# Side-chain changes in a minibinder against an IrrE N-terminal-like domain

The binder covered a patch of helices and loops near the C-terminal end of its target, an IrrE N-terminal-like domain-containing protein from Alphaproteobacteria. Methionine, valine and leucine side chains lay there beside arginines and aspartates. All structures and binding effects below were computed with a model, and none was measured.

Target sequence: MARLSIPQLPPYAAEAIARHQVEAPVKLGAIANDLGVKVVISDLPLAVSGMLVLDKDDRQTWTIKVNRHEHRNRQRFTIAHEIAHYVLHRDVIGNELVDDTFYRSGLSERREYEANALAAEILMPWHLITQLMRNGERDVDKLAEALQVSPAAMNIRLGVLT

Starting binder, 64 residues: NVTEEEAQARGEEGYEILKFLYATNPKIPYEIVDHEIFPLKKKAPDGNSDTYVAVIDLTLRRKQ

The two are predicted to dock like this:
């Protein structure tokens, strides 16, 4: 199945991601930790899914803030999305990026597409999907459950046309 | 709704098409070295029943 191209990752980022994609579900906290990025659950405005911010005092530590009021699977996709921005787009976001579910989610359509594509690769790597299917899991909703993603995200990943 | 057996058969037909495409298109830099068909259960559009789709998993090798 053909896929759209994602920019090549720096080796340190590719290694950090791959190290934690050995078994489902993918442990995003471990990936963030290996990248030196903090992850916190915060009270954010209803329209804001997450933020990626640089610590003003030390100017070295990046933090992903995730909206406390969202479902766990949505929070996981947001974390993966912000990791993708951290890895791919730091040079263009300055000191912070606010990801808005409706209007402020993208500096450009291409960059948001890239972040979503990498988030999917992080959360739903094909080798884990194939492993689950070979081990007998042939139900799309159960695949989504095993990887702790939404059924919608799983369907998109599988390229299922109805 | 598509049955599991029907999905498997459609997957096998799809694989034959892919095999032909890879064998005859010189611009594709890959050859197929293995494949597997997975019929997957999902909710039908009506939300009340199950249907099946086939995922065709190809193992590829870059041509020399």
């Amino acid at each position: 199945m053909a896929r759209l191209s994602i920019p090549q990752l720096p080796p340190y980022a590719a290694e950090a991601i791959a190290r934690h994609q050995v078994e489902a579900p993918v442990k995003l906290g471990a990936i963030a930790n290996d990248l030196g990025v903090k992850v916190v659950i915060s009270d954010l405005p209803l329209a804001v899914s997450g933020m990626l911010v640089l610590d003003k005092d030390d100017r070295q530590t990046w933090t992903i803030k995730v909206n406390r009021h969202e479902h766990r699977n949505r929070q996981r996709f947001t974390i993966a999305h912000e990791i993708a921005h951290y890895v791919l787009h730091r040079d263009v976001i300055g000191n912070e990026l606010v990801d808005d579910t409706f209007y402020r989610s993208g500096l450009s359509e291409r960059r948001e597409y890239e972040a979503n594509a990498l988030a999917a690769e992080i959360l739903m790597p094909w080798h884990l999907i194939t492993q689950l299917m070979r081990n007998g899991e042939r139900d799309v909703d159960k695949l989504a459950e095993a990887l702790q993603v939404s059924p919608a995200a799983m369907n998109i990943r599988l390229g299922v046309l109805t | 709704n598509v049955t599991e057996e029907e999905a498997q058969a459609r997957g096998e037909e799809g694989y034959e098409i892919l095999k032909f495409l890879y064998a005859t298109n010189p611009k594709i830099p890959y050859e197929i070295v293995d494949h597997e068909i997975f019929p997957l259960k999902k909710k039908a559009p009506d939300g009340n029943s199950d249907t099946y789709v086939a995922v065709i998993d190809l193992t590829l090798r870059r041509k020399q």

The binder met this surface with two strands, the first pairing with the backbone of the target's Arg138 and Val140.

## Step 1: F38W

The binder's Phe38, on the first strand, rested against target residues Met133, Arg134 and Arg138. Outcome of F38W: predicted to destabilize the complex. The variant could not be placed with confidence. The larger indole may have fitted poorly among these side chains.

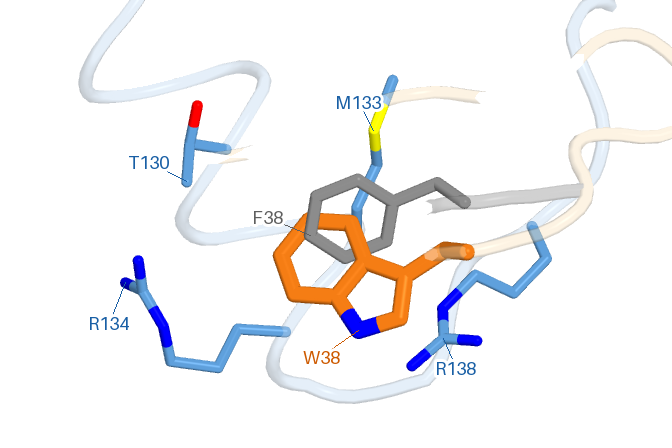
F38W near target Thr130, Met133, Arg134 and Arg138, with the old side chain gray, the new one orange and target residues blue. The close-ups each come from a single predicted structure, whose polar contacts are dashed; the text counts only contacts that most of the models share.

## Step 2: F38N, P39L, L40G

Beside Phe38, the binder's Pro39 grazed target Arg138, and Leu40 nestled against Met133, Arg138, Val140 and Leu158. Together the changes were expected to lower affinity sharply. No reliable pose emerged. Losing both large nonpolar side chains was a plausible cause, though the changes were not separated.

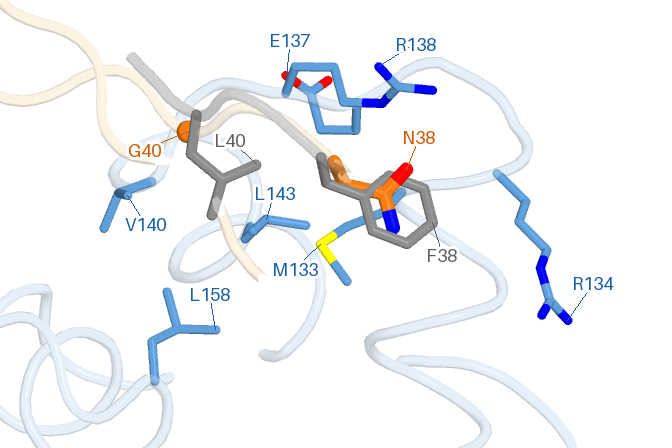
L40G and F38N overlaid on the earlier pose, near target Met133, Arg134, Arg138, Val140 and Leu158.

## Step 3: P39V

Pro39 had only its light contact with target Arg138. Against the running best, P39V was predicted to be better and was carried forward. Val39 touched Arg138 just as lightly, while the binder's Leu40 now also reached target Leu143. Valine suits strands better than proline and may have settled this one.

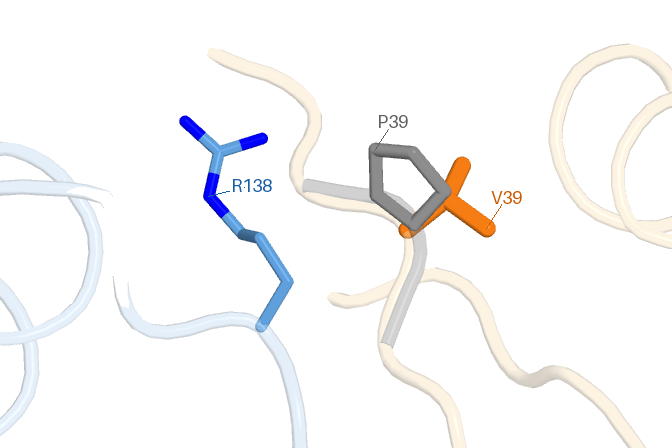
P39V beside target Arg138.

## Step 4: Y22F, E36V, L40I

The binder's helical Tyr22 had no lasting target contact, Glu36 formed a salt bridge with target Arg134, and Leu40 lay in the nonpolar patch. The combination was predicted to destabilize the complex greatly.

Phe22 and Val36 made no steady contact. Ile40 kept Met133, Arg138 and Val140 and added Asp139, but lost Leu143 and Leu158, while the binder's Val55 met Met133. The missing bridge and isoleucine's shorter reach could both have contributed.

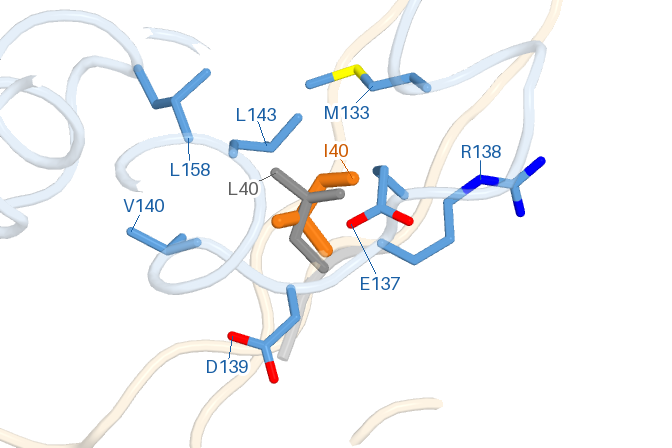
L40I among target Met133, Arg138, Asp139, Val140, Leu143 and Leu158.

## Step 5: F38I

The Phe38 ring lay against target Met133, Arg134 and Arg138. F38I was expected to lower affinity substantially. The pose became uncertain. Isoleucine is nonpolar but lacks a flat face, suggesting that shape mattered here.

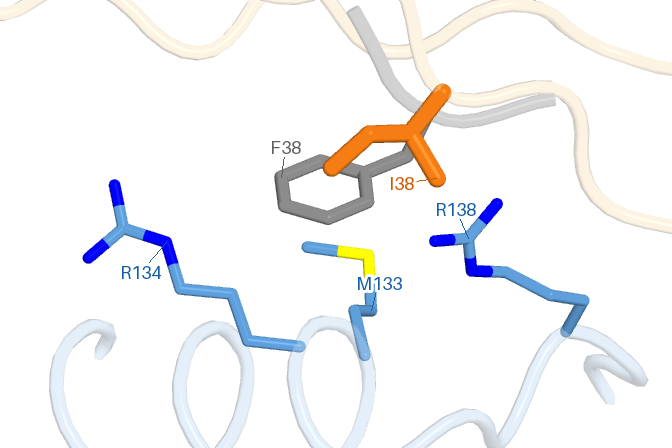
F38I near target Met133, Arg134 and Arg138.

## Step 6: L40K

Leu40 touched target Met133, Arg138, Val140, Leu143 and Leu158. L40K was predicted to be far worse than the running best. No dependable pose was found. Burying a positive charge in a largely nonpolar site, next to an arginine, was probably costly.

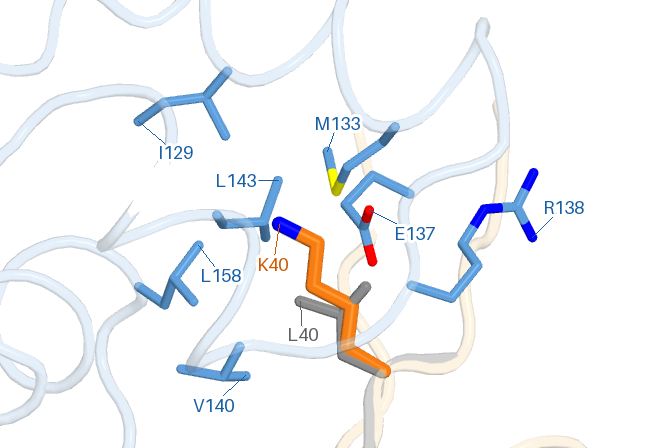
L40K overlaid on the earlier pose, near target Met133, Arg138, Val140, Leu143 and Leu158.

## Step 7: E36W, K41E, K43L

Glu36 paired with target Arg134. The binder's Lys41 made backbone hydrogen bonds to Arg138 and Val140 and a salt bridge to Asp139, while Lys43 brushed Asp141. The computed outcome was a much less stable complex. The variant's placement was uncertain. Both salt bridges had lost their binder partner, a likely but unisolated cause.

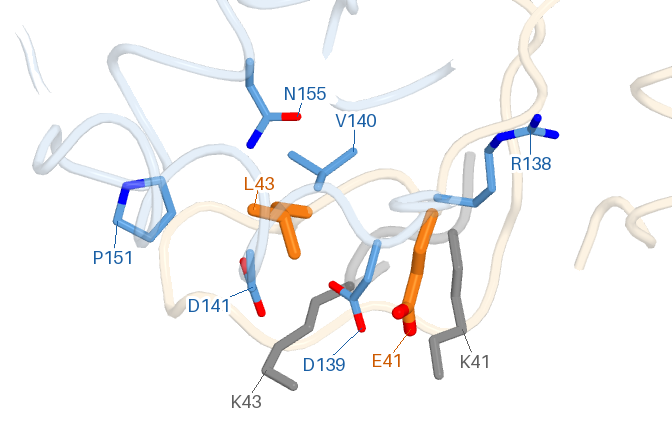
K41E and K43L overlaid on the earlier pose, near target Arg138, Asp139, Val140 and Asp141.

## Step 8: Y22F

Tyr22, in the binder's helix, had no persistent contact with the target. Y22F was expected to leave affinity about intact, and the running best stayed. Phe22 made no steady contact either. The loss in step 4 therefore probably came from position 36, position 40 or both.

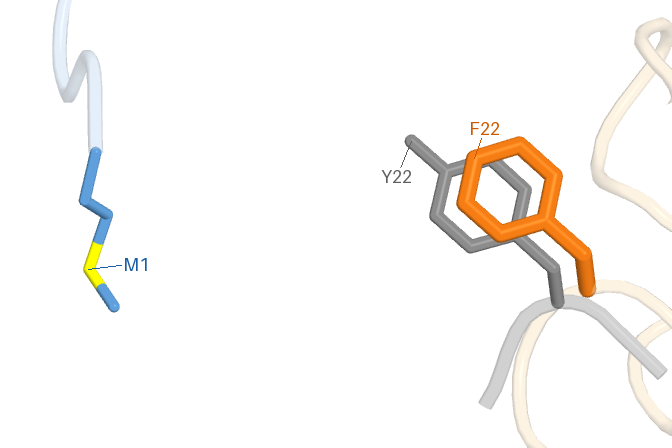
Y22F with target Met1.

## Step 9: Y22W, F38Q, V53L

Tyr22 lay outside the interface, Phe38 covered target Met133, Arg134 and Arg138, and Val53, on the binder's second strand, touched Val160. The prediction was far worse than for the running best. No trustworthy pose resulted. Losing the ring at 38 was a likely factor, but the other changes could not be cleared.

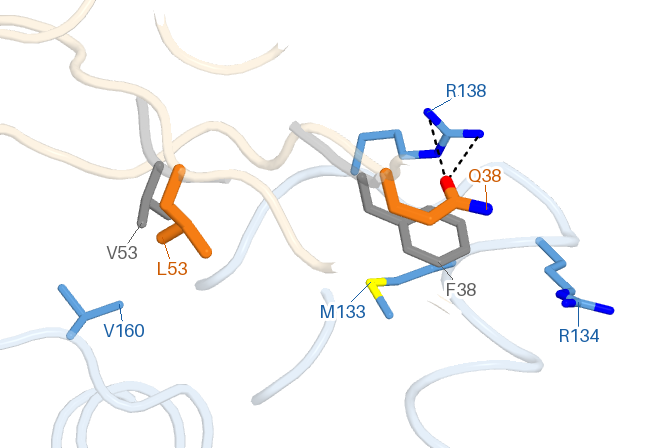
F38Q and V53L near target Met133, Arg134, Arg138 and Val160.

## Step 10: K41E

Lys41 bonded to the target backbone and paired its charge with Asp139. Alone, K41E was predicted to destabilize the complex. Glu41 kept the backbone bonds to Arg138 and Val140 but lost the salt bridge. A new bridge from the binder's Lys42 to target Asp141 apparently could not offset placing an acid near Asp139.

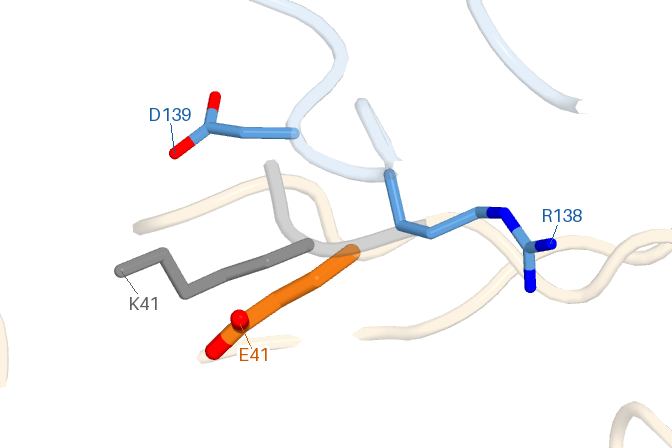
K41E beside target Arg138 and Asp139.

## Step 11: D57V

The binder's Asp57, on the second strand, formed a salt bridge with target Arg134. D57V was expected to raise affinity and joined the running best. Val57 only skimmed Thr130 and Met133, so its contacts did not explain the gain. Valine's strand preference may have helped, with Glu36 still available to pair with Arg134.

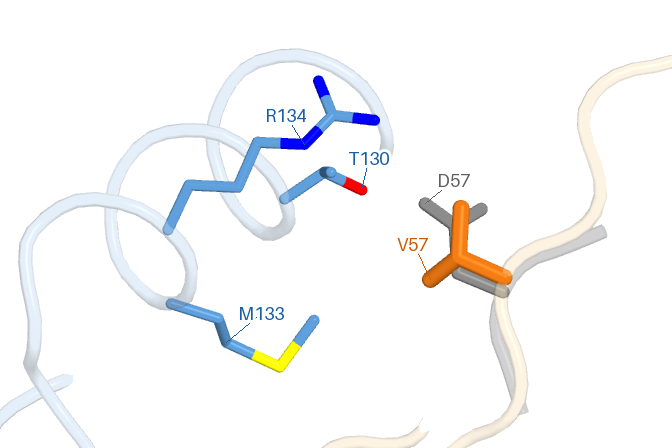
D57V near target Thr130, Met133 and Arg134.

## Step 12: E36A

Glu36 both leaned on target Arg134 and formed a salt bridge with it. E36A came out far worse than the running best in the prediction. Ala36 scarcely reached the arginine. With Asp57 already gone, the change probably left Arg134 without an acidic partner on the binder.

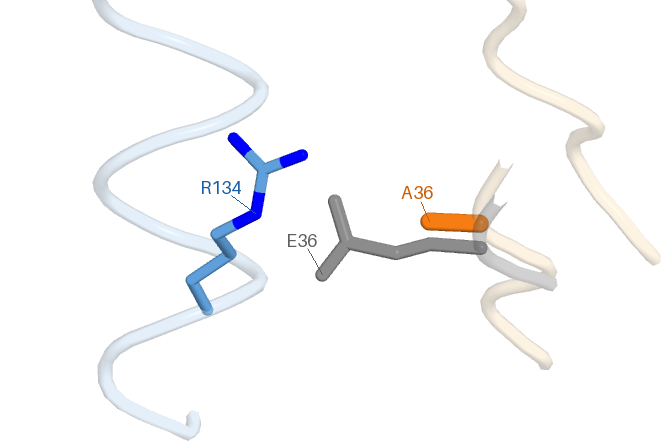
E36A beside target Arg134.

## Step 13: F38M

Phe38 still sat against target Met133, Arg134 and Arg138. Outcome of F38M: a large predicted loss of complex stability. Met38 touched the same residues, so contacts alone did not explain this. A rigid phenyl ring may have fitted more snugly than a flexible chain.

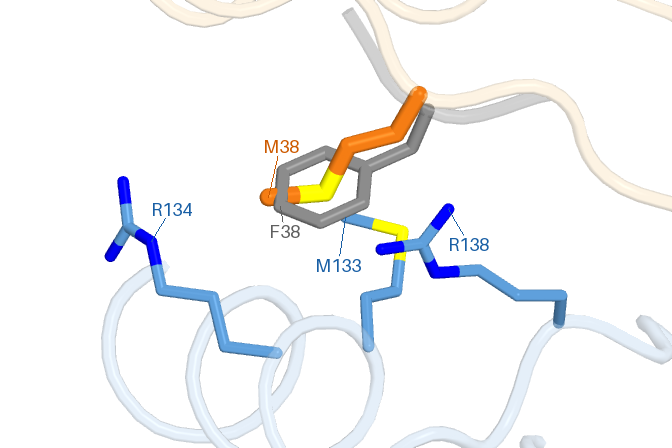
F38M against target Met133, Arg134 and Arg138.

## Step 14: L40Q, K42Q, K43I

Leu40 occupied the nonpolar patch, Lys42 lay along target Val140 and Val160, and Lys43 grazed Asp141. These changes were expected to lower affinity greatly. The pose was unresolved. A polar residue at 40 may have been the problem, as with lysine, though two positive charges disappeared as well.

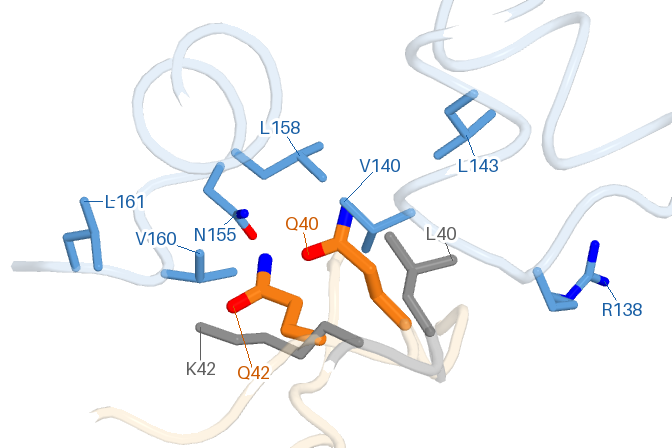
L40Q and K42Q overlaid on the earlier pose, near target Arg138, Val140, Leu143, Leu158 and Val160.

## Step 15: K42R, V53F, Q64R

Lys42 touched target Val140 and Val160, Val53 touched only Val160, and the binder's terminal Gln64 had no stable contact. The combination was predicted to improve on the running best and was kept.

Arg42 retained both valines, Phe53 spread across Val140, Leu158 and Val160, and Arg64 stayed uninvolved. The binder's Lys41 also packed against Asp139. Wider nonpolar coverage was a plausible reason, but no single change could be credited.

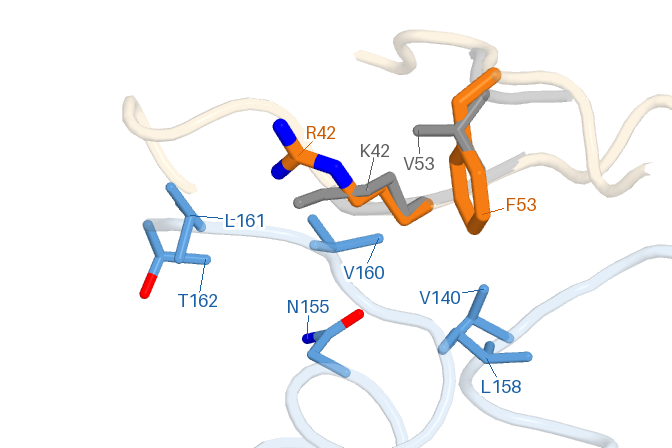
K42R and V53F near target Val140, Leu158 and Val160.

## Step 16: V39W

Val39 made only glancing contact with target Arg138. V39W was predicted to destabilize the complex severely. Trp39 grazed Arg138 in the same way, leaving the loss unexplained by contacts. Its bulk may have disturbed the strand between Phe38 and Leu40.

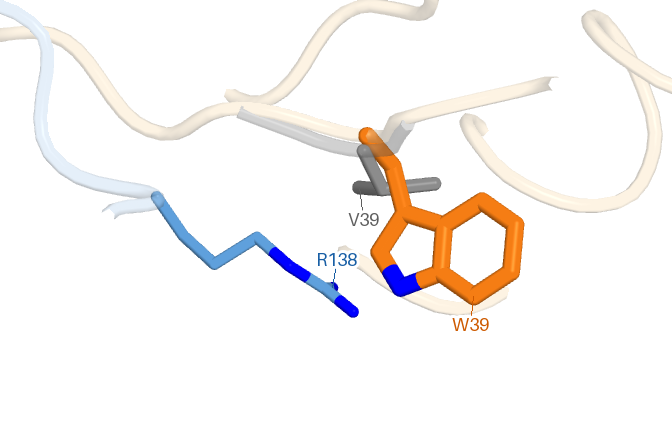
V39W beside target Arg138.

## The resulting design

The best design came from step 15 and carried P39V, K42R, V53F, D57V and Q64R. It was predicted to be far better than the start, with a confidently modelled interface.

Final binder: NVTEEEAQARGEEGYEILKFLYATNPKIPYEIVDHEIFVLKRKAPDGNSDTYFAVIVLTLRRKR

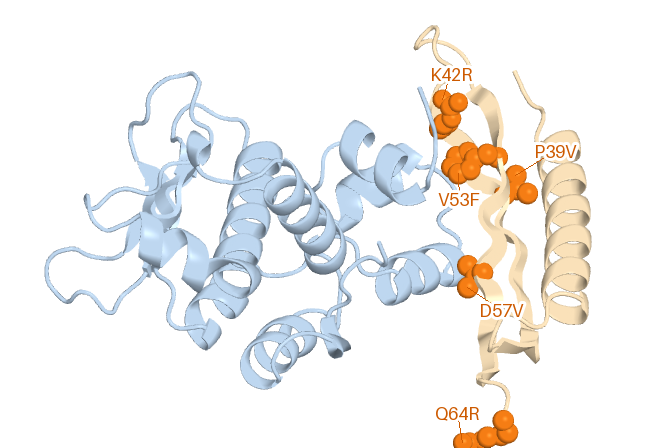
The final complex, with the target pale blue, the binder pale orange and side chains differing from the start as orange spheres.

## What this target wants from a binder

The predictions favored a strand paired with the backbone of target Arg138 and Val140. Along it, they favored phenylalanine at binder position 38, against Met133, Arg134 and Arg138, and leucine at 40, reaching Val140 and Leu158. Charges mattered on either side: glutamate at 36 for Arg134 and lysine at 41 for Asp139.

Valine was preferred at 39 and 57, despite little direct contact. Arg42 and Phe53 covered the area around target Val160, though they were tested only together with Arg64. The binder's Val55 rested on target Trp126 in the final model.

The predictions argued against replacing Phe38 even with other nonpolar residues, putting polar or charged side chains at 40, removing the acid at 36, reversing the charge at 41, or placing tryptophan at 39.